Biochemist: A loop phenylalanine, flanked by leucine and arginine, marks our site on the RGS domain of zebrafish rhodopsin kinase grk7a.

The target is: FESLCEKQPIGKKLFRQYLSQGGPECTTAAEFLDDLNEWELSESAARDKARTNIINKFCKEGSKSSLTFLTGDVATKCKAVSDKDFEEVMGQVKTATKEFLKGKPFTEYQASPFFDKFL

The starting nanobody is: QVQLVETGGGLVQPGGSLRLSCTASGFTSDDGLMYWVRQAPGKGLEWLSEIIIDFDLTSYADSVKGRFTISRDNAKNTLYLQMNSLQPDDTAVYFCAKTLRLRLLGPNLPEYWGQGTQVTVSS

In silico complex, binder last:
């Protein structure tokens, strides 16, 4: 099983590398989904800590990791999120973040030299 | 509580086809990454294919690319592996695996495994 950890799947590695090179918006979107996934699987004090970190890192006005692709009501809700409504608001933000990545970033990945380079 | 169950293995002749199924149950989220992995007799684990569920992004090992297809029925929470042009060296126990801690910017390791299903390719 250890050999499987050293031989990462080509498609996953390429997508990950593309997102990291897609600029701040793509990198921030991926970081958000990774951090939110950790919160979703966390319990007790770790869950509270992860929530506070997500709010401070992605939602506070003026943060360097702000989710600039959010628009409208979801963007407003993200900026105003509290501990009480965190789960509801993050469900909407998560959906918007996934839709962002599925759009132009994913389409450009499929058409990129990144994808052609390994054919 | 959480469970992955593979089905669809069996005996097939060289050049034949099989479709494996993996049904996931007991998970609180249907997000994440799912895998197909096999172990040939007396050999180590070989990664075959994966799917990032939320993005429908698939990848394959070179040894099976073009012959195997991973797919998913989200309504049934079931992962499939369509295997075509099977050869004797495809004989192995085939495992379904899942990780819930999907990292888009990092390595991912399977967290949950099924019991495996035997595929035997012999004339």
């Amino acid at each position: 099983f250890e050999s499987l950890c050293e031989k990462q799947p080509i498609g996953k590695k390429l997508f990950r590398q593309y997102l990291s090179q897609g600029g701040p918006e793509c990198t921030t979107a991926a970081e958000f989904l990774d951090d939110l996934n950790e919160w979703e699987l966390s319990e007790s004090a770790a869950r509270d800590k992860a929530r506070t970190n997500i709010i401070n890192k992605f939602c506070k006005e003026g943060s360097k990791s702000s989710l600039t692709f959010l628009t409208g009501d979801v963007a407003t809700k993200c900026k105003a999120v509290s501990d009480k409504d965190f789960e509801e608001v993050m469900g909407q933000v998560k959906t918007a973040t996934k839709e962002f990545l599925k759009g132009k970033p994913f389409t450009e990945y499929q058409a990129s030299p990144f994808f052609d380079k390994f054919l | 509580q959480v469970q992955l169950v593979e089905t669809g293995g069996g005996l097939v002749q060289p050049g034949g086809s099989l479709r494996l199924s993996c049904t996931a149950s007991g998970f609180t989220s249907d997000d994440g990454l799912m895998y197909w992995v096999r172990q040939a007799p007396g050999k180590g684990l070989e990664w075959l294919s994966e799917i990032i569920i939320d993005f429908d992004l698939t990848s394959y090992a070179d040894s099976v690319k073009g012959r195997f297809t991973i797919s998913r029925d989200n309504a049934k929470n079931t992962l499939y592996l369509q295997m075509n042009s099977l050869q004797p060296d495809d004989t192995a126990v085939y495992f379904c695996a899942k990780t819930l801690r999907l990292r888009l910017l990092g390595p991912n390791l399977p967290e949950y495994w099924g019991q495996g299903t035997q595929v035997t390719v012999s004339s």

Structural biologist: All structures and binding effects here come from prediction, not from laboratory measurement.

Biochemist: How does the binder fare with P107R and N108G in CDR3?

Structural biologist: It probably ranks lower, so the start remains our baseline, the best design so far. Neither docks convincingly, leaving no contacts to interpret.

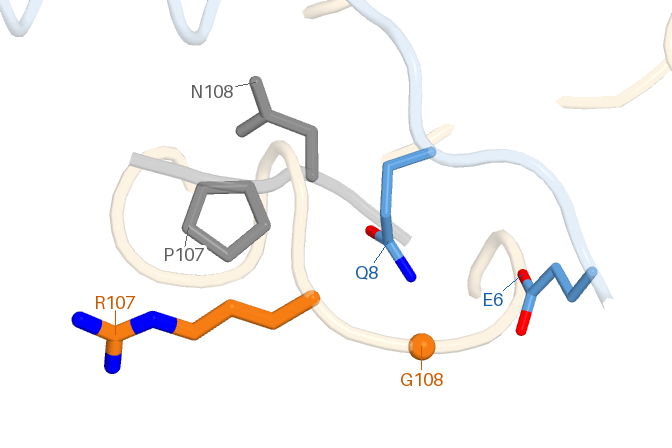
P107R and N108G near target E6 and Q8, with the old binder overlaid on the new pose, old side chains gray, new ones orange and target residues blue. Here and below, any dashes link polar atoms that lie close in one sampled model; some don't hold up in repeat predictions, and the text doesn't count them.

Biochemist: What about L100P, also in CDR3?

Structural biologist: It ranks about level. Proline restricts the backbone, but the binder's placement stays uncertain.

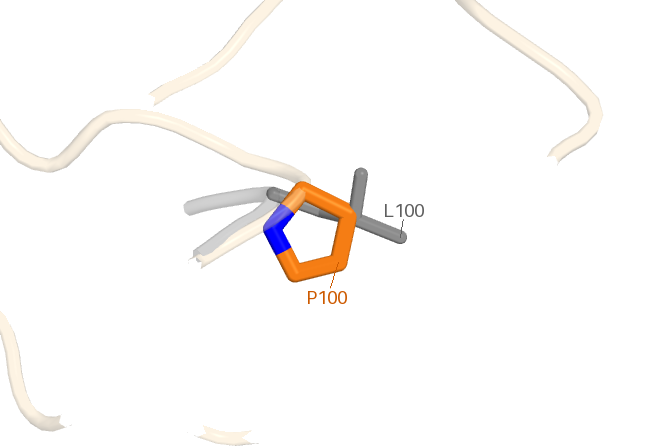
L100P in overlay, with no target residue close enough to draw.

Biochemist: And L100S with P107G?

Structural biologist: The pair is predicted to be tolerated, without gain. The loop may be more flexible, but no reliable pose emerges.

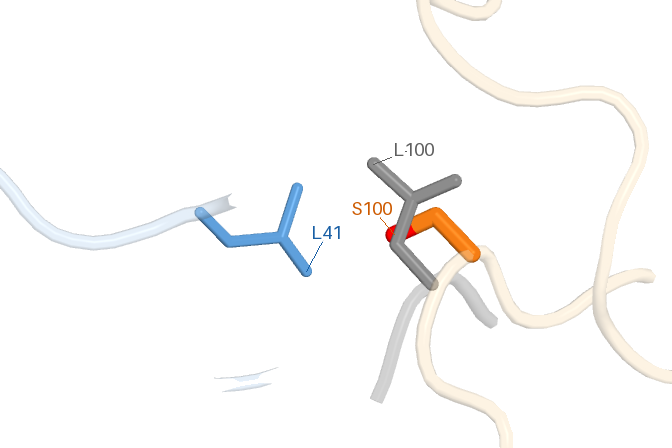
L100S beside target L41.

Biochemist: L100S alone?

Structural biologist: That probably underperforms in silico. Without a dependable pose, I cannot say why.

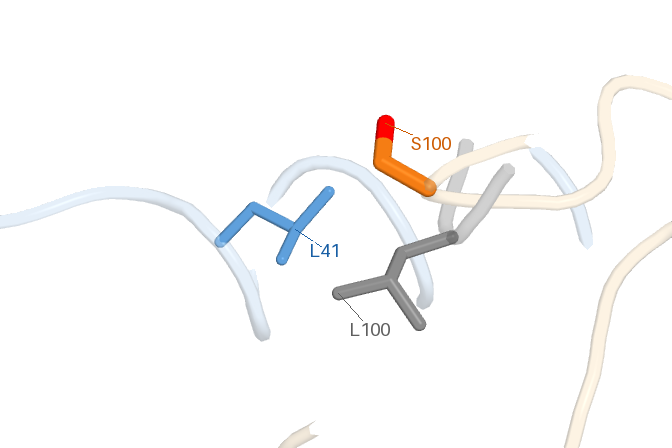
The single change L100S, with target L41.

Biochemist: Suppose I52L in CDR2 accompanies N108G?

Structural biologist: The variant ranks lower. Its placement is unresolved, and either change could be responsible.

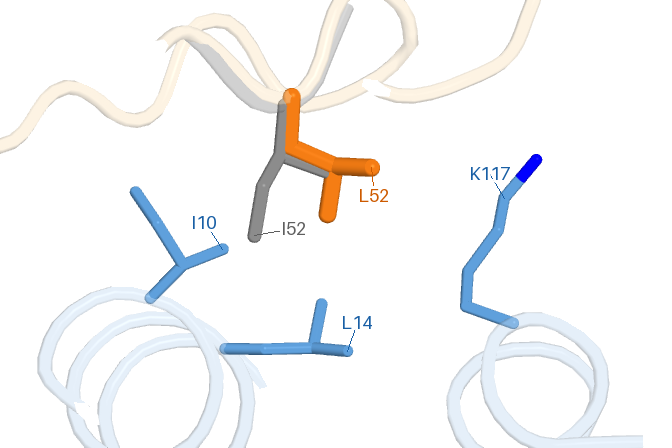
I52L in overlay near target I10, L14 and K117.

Biochemist: What does removing a CDR2 charge with D54A do?

Structural biologist: The ranking hardly moves, and the binding mode remains undefined.

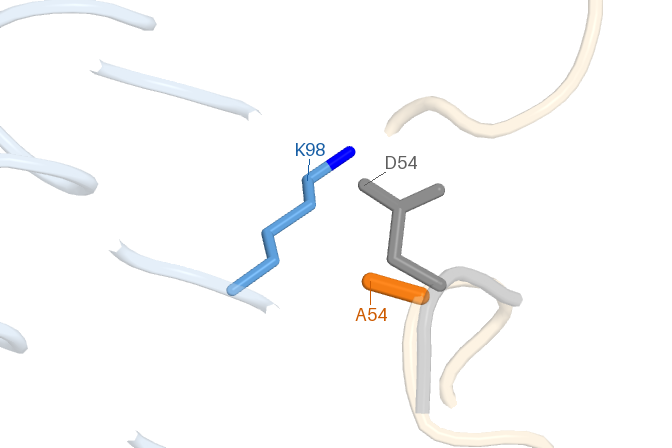
D54A beside target K98.

Biochemist: And L104Q in CDR3?

Structural biologist: Roughly a tie. Neither leucine nor polar glutamine gives a trustworthy pose, and the start is still the baseline.

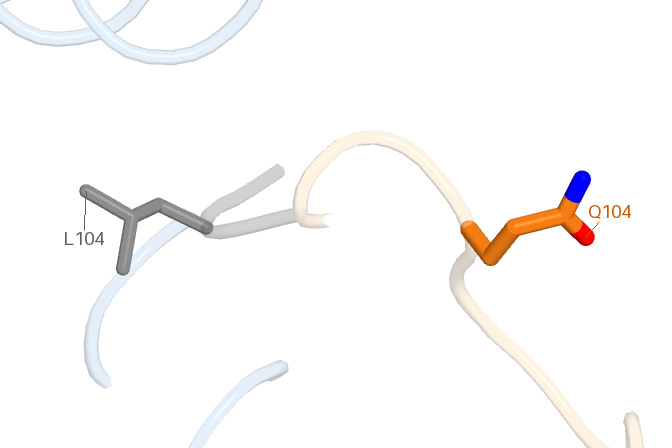
L104Q in overlay, with no target residue within drawing range.

Biochemist: How about E50F in CDR2 together with L104M?

Structural biologist: Predicted binding is far stronger, and this becomes the baseline. A defined pose appears, with binder F50 against target I10, L14 and L119. Binder M104 nestles among target F15, A30, L33, D34 and F106, its backbone hydrogen-bonding to D34. An aromatic ring plausibly suits the first, greasy patch better than a carboxylate, and flexible methionine may fit the second, though this variant cannot divide the credit.

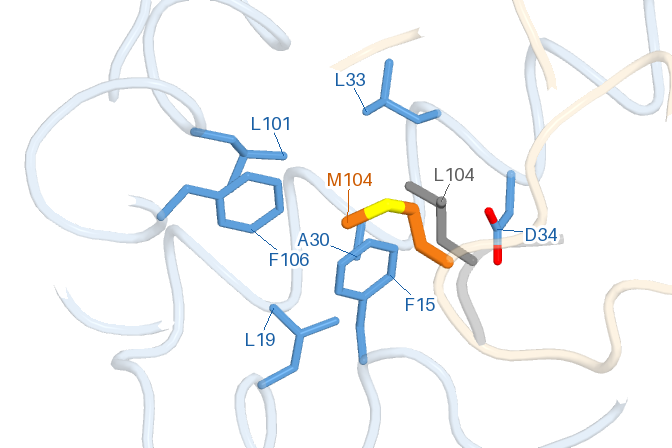
L104M among target F15, L19, A30, L33, D34, L101 and F106.

Biochemist: From there, what do F50L and I52T do?

Structural biologist: They rank about the same and are not kept. Binder L50 retains target I10 and exchanges L14 and L119 for F118, while binder residue 52 moves from target L14 to F15. Leucine may be hydrophobic enough to replace the ring, at least in this pairing.

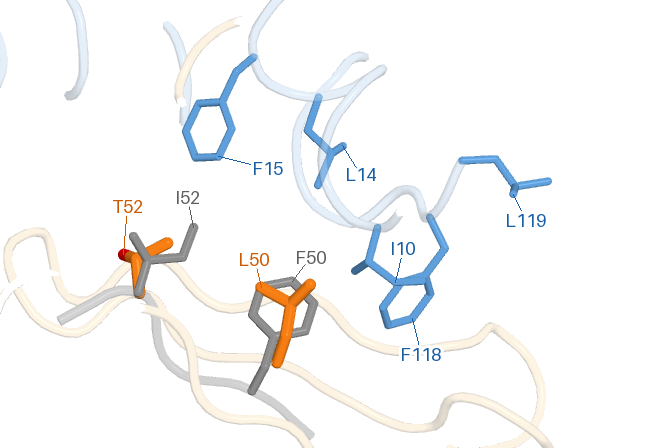
F50L and I52T with target I10, L14, F15, F118 and L119.

Biochemist: And F50T?

Structural biologist: It is inferior by the score. Threonine only grazes target I10 and loses L14 and L119, suggesting it is too small and polar for this patch. Binder R101 also loses its salt bridge to target E40.

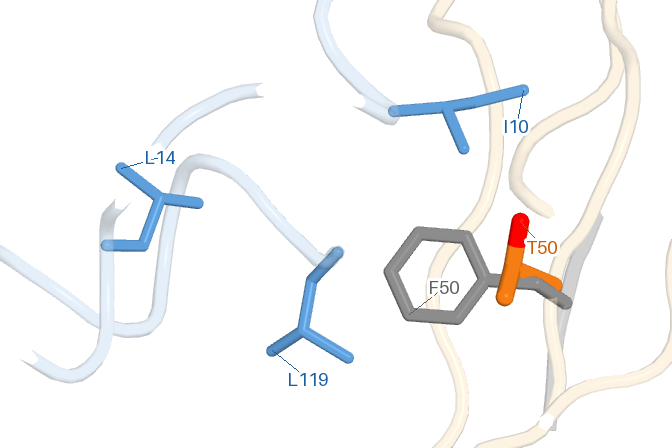
F50T with target I10, L14 and L119.

Biochemist: What if M104L restores the original leucine?

Structural biologist: It underperforms in silico, which isolates a benefit of methionine. Leucine keeps target F15, A30 and L33 and the backbone bond to D34, but no longer reaches F106. The longer, unbranched chain probably fits better. Elsewhere, binder D31 loses its salt bridges to target K94 and K98.

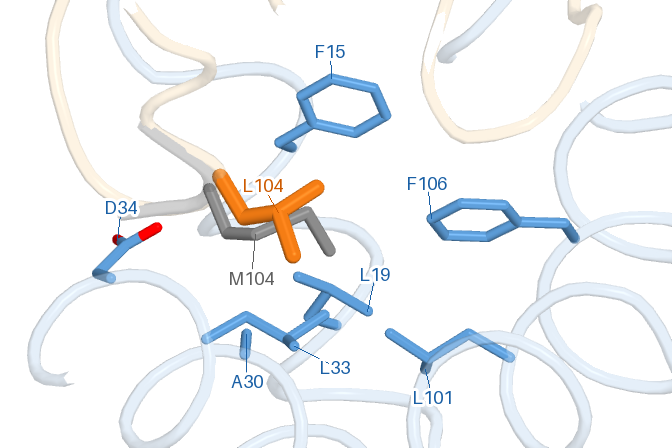
M104L amid target residues including F15, A30, L33, D34 and F106.

Biochemist: What happens with G106M, further along CDR3?

Structural biologist: Predicted binding is far weaker. Binder G106 lightly brushes target G11 and D34, whereas with methionine the binder has no reliable placement. The loop may need glycine's small size or backbone freedom.

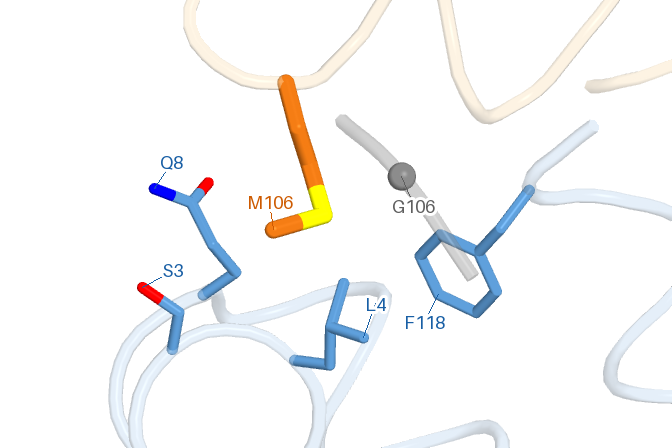
G106M in overlay near target S3, L4, Q8 and F118.

Biochemist: And I53L in CDR2?

Structural biologist: It ranks higher and joins the baseline. Neither side chain contacts the target consistently, so the contacts do not explain the gain.

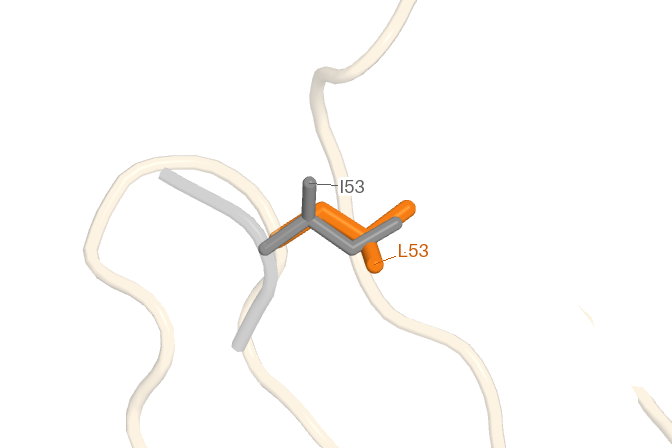
I53L, with no target residue near enough to show.

Biochemist: How does L105E in CDR3 fare?

Structural biologist: It is predicted to be severely damaging. Binder L105 rests against target A30 and E31, with backbone hydrogen bonds to R16 and D34. With glutamate the pose shifts: it meets target L19 and keeps only the D34 bond. Its carboxylate also sits near that aspartate, so repulsion is a likely cause.

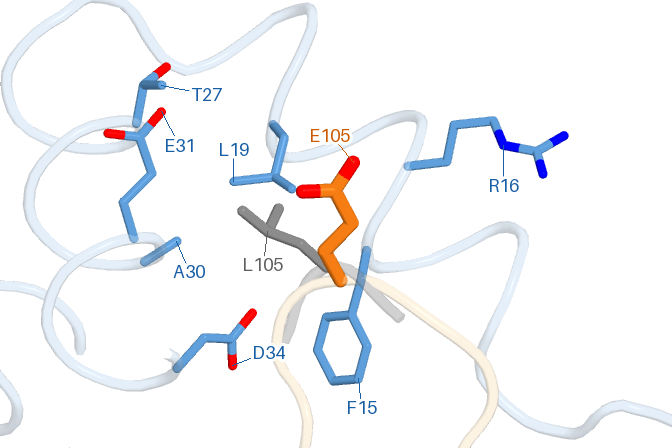
L105E with target residues including R16, L19, A30, E31 and D34.

Biochemist: What about the binder's D31E in CDR1 with D56G in CDR2?

Structural biologist: The pair outperforms the baseline in silico, and both are carried forward. Like the aspartate, binder E31 forms salt bridges with target K94 and K98 while lying near the like-charged E40. Binder residue 56 has no persistent contact before or after. Longer reach or a freer loop might help, but neither change is isolated.

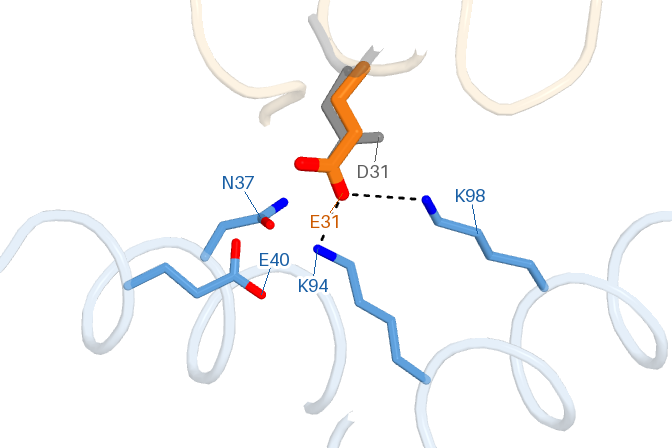
D31E near target N37, E40, K94 and K98.

Biochemist: And L33I in the binder's CDR1?

Structural biologist: It is essentially neutral by the score, so leucine stays. A glancing contact with target I10 gives way to one with L14, suggesting a peripheral role for this side chain.

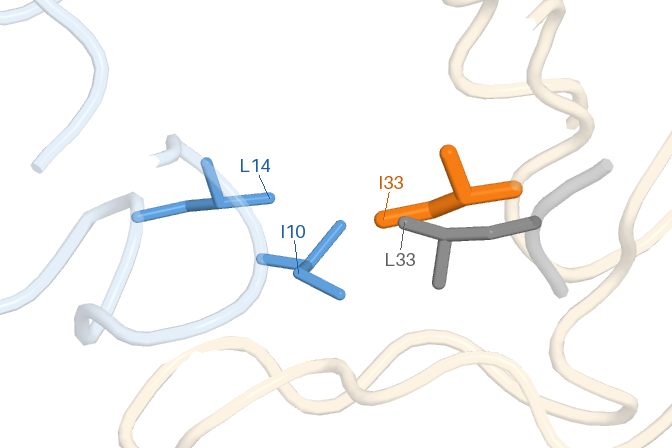
Binder L33I beside target I10 and L14.

Biochemist: What if the binder takes E31D and F50E together?

Structural biologist: It ranks far lower. The pose shifts, and where binder F50 lies against target I10, F118 and L119, glutamate merely skims Q8, I10, G11 and L14. Binder residue 31 loses its salt bridges, and binder F55 loses target K98 and F106. Charge in a hydrophobic patch is a plausible cause, though both changes may contribute.

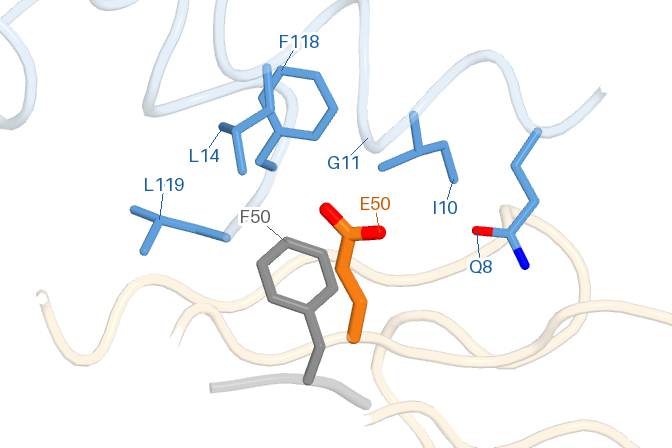
F50E with target Q8, I10, G11, L14, F118 and L119.

Biochemist: And F50V with F55E, both in CDR2?

Structural biologist: Predicted binding is much weaker, and no credible pose remains. In the baseline, binder F50 covers the patch around target I10, and binder F55 lies along target K98, L101, K102 and F106. Glutamate might seem suited to those lysines, but their carbon chains also offer nonpolar surface. Losing both rings probably removes too much packing, although their shares are unknown.

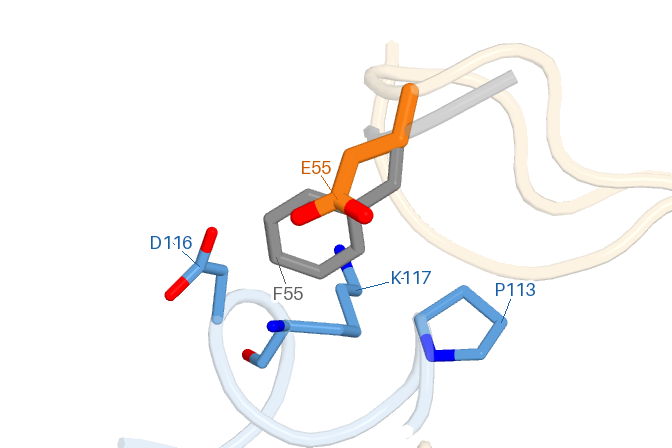
F55E in overlay near target P113, D116 and K117.

Biochemist: Which design is best overall?

Structural biologist: The one carrying D31E, E50F, I53L, D56G and L104M. It ranks far higher than the start, with moderate confidence in its predicted interface.

Its sequence is: QVQLVETGGGLVQPGGSLRLSCTASGFTSDEGLMYWVRQAPGKGLEWLSFIILDFGLTSYADSVKGRFTISRDNAKNTLYLQMNSLQPDDTAVYFCAKTLRLRMLGPNLPEYWGQGTQVTVSS

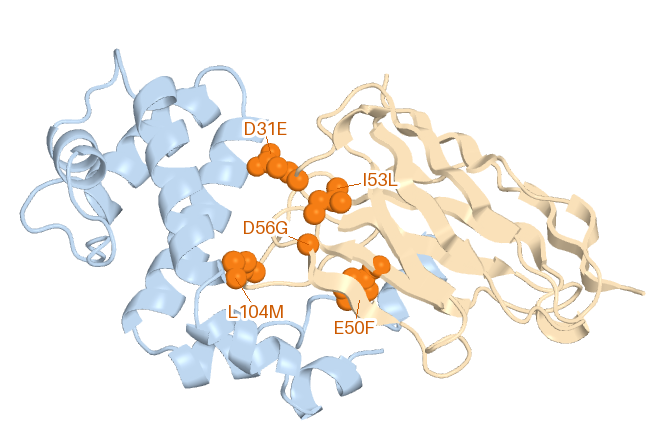
The whole final complex, with the target pale blue, the binder pale orange and side chains that differ from the start as orange spheres.

Biochemist: So what does this target want from a binder?

Structural biologist: The predictions favor hydrophobic packing bordered by complementary charges. On the binder, that means a large nonpolar side chain at 50, facing target I10 and F118, and methionine over leucine at 104, beside target F15. Binder F55 and L105 extend the packing, while the CDR3 backbone hydrogen-bonds to target D34 and N37. Framework residues L45, W47, F95 and W113 cover the target's N-terminal stretch, though no variant tests them.

Around this core, binder acids at 31 and 54 meet the target's K94 and K98 patch, and binder R101 and R103 pair with target E40 and E38. The predictions favor keeping glycine at binder position 106 and avoiding a small polar residue at 50 or an acid at 105. Acids at 50 and 55 also look unfavorable, though that evidence comes from paired changes.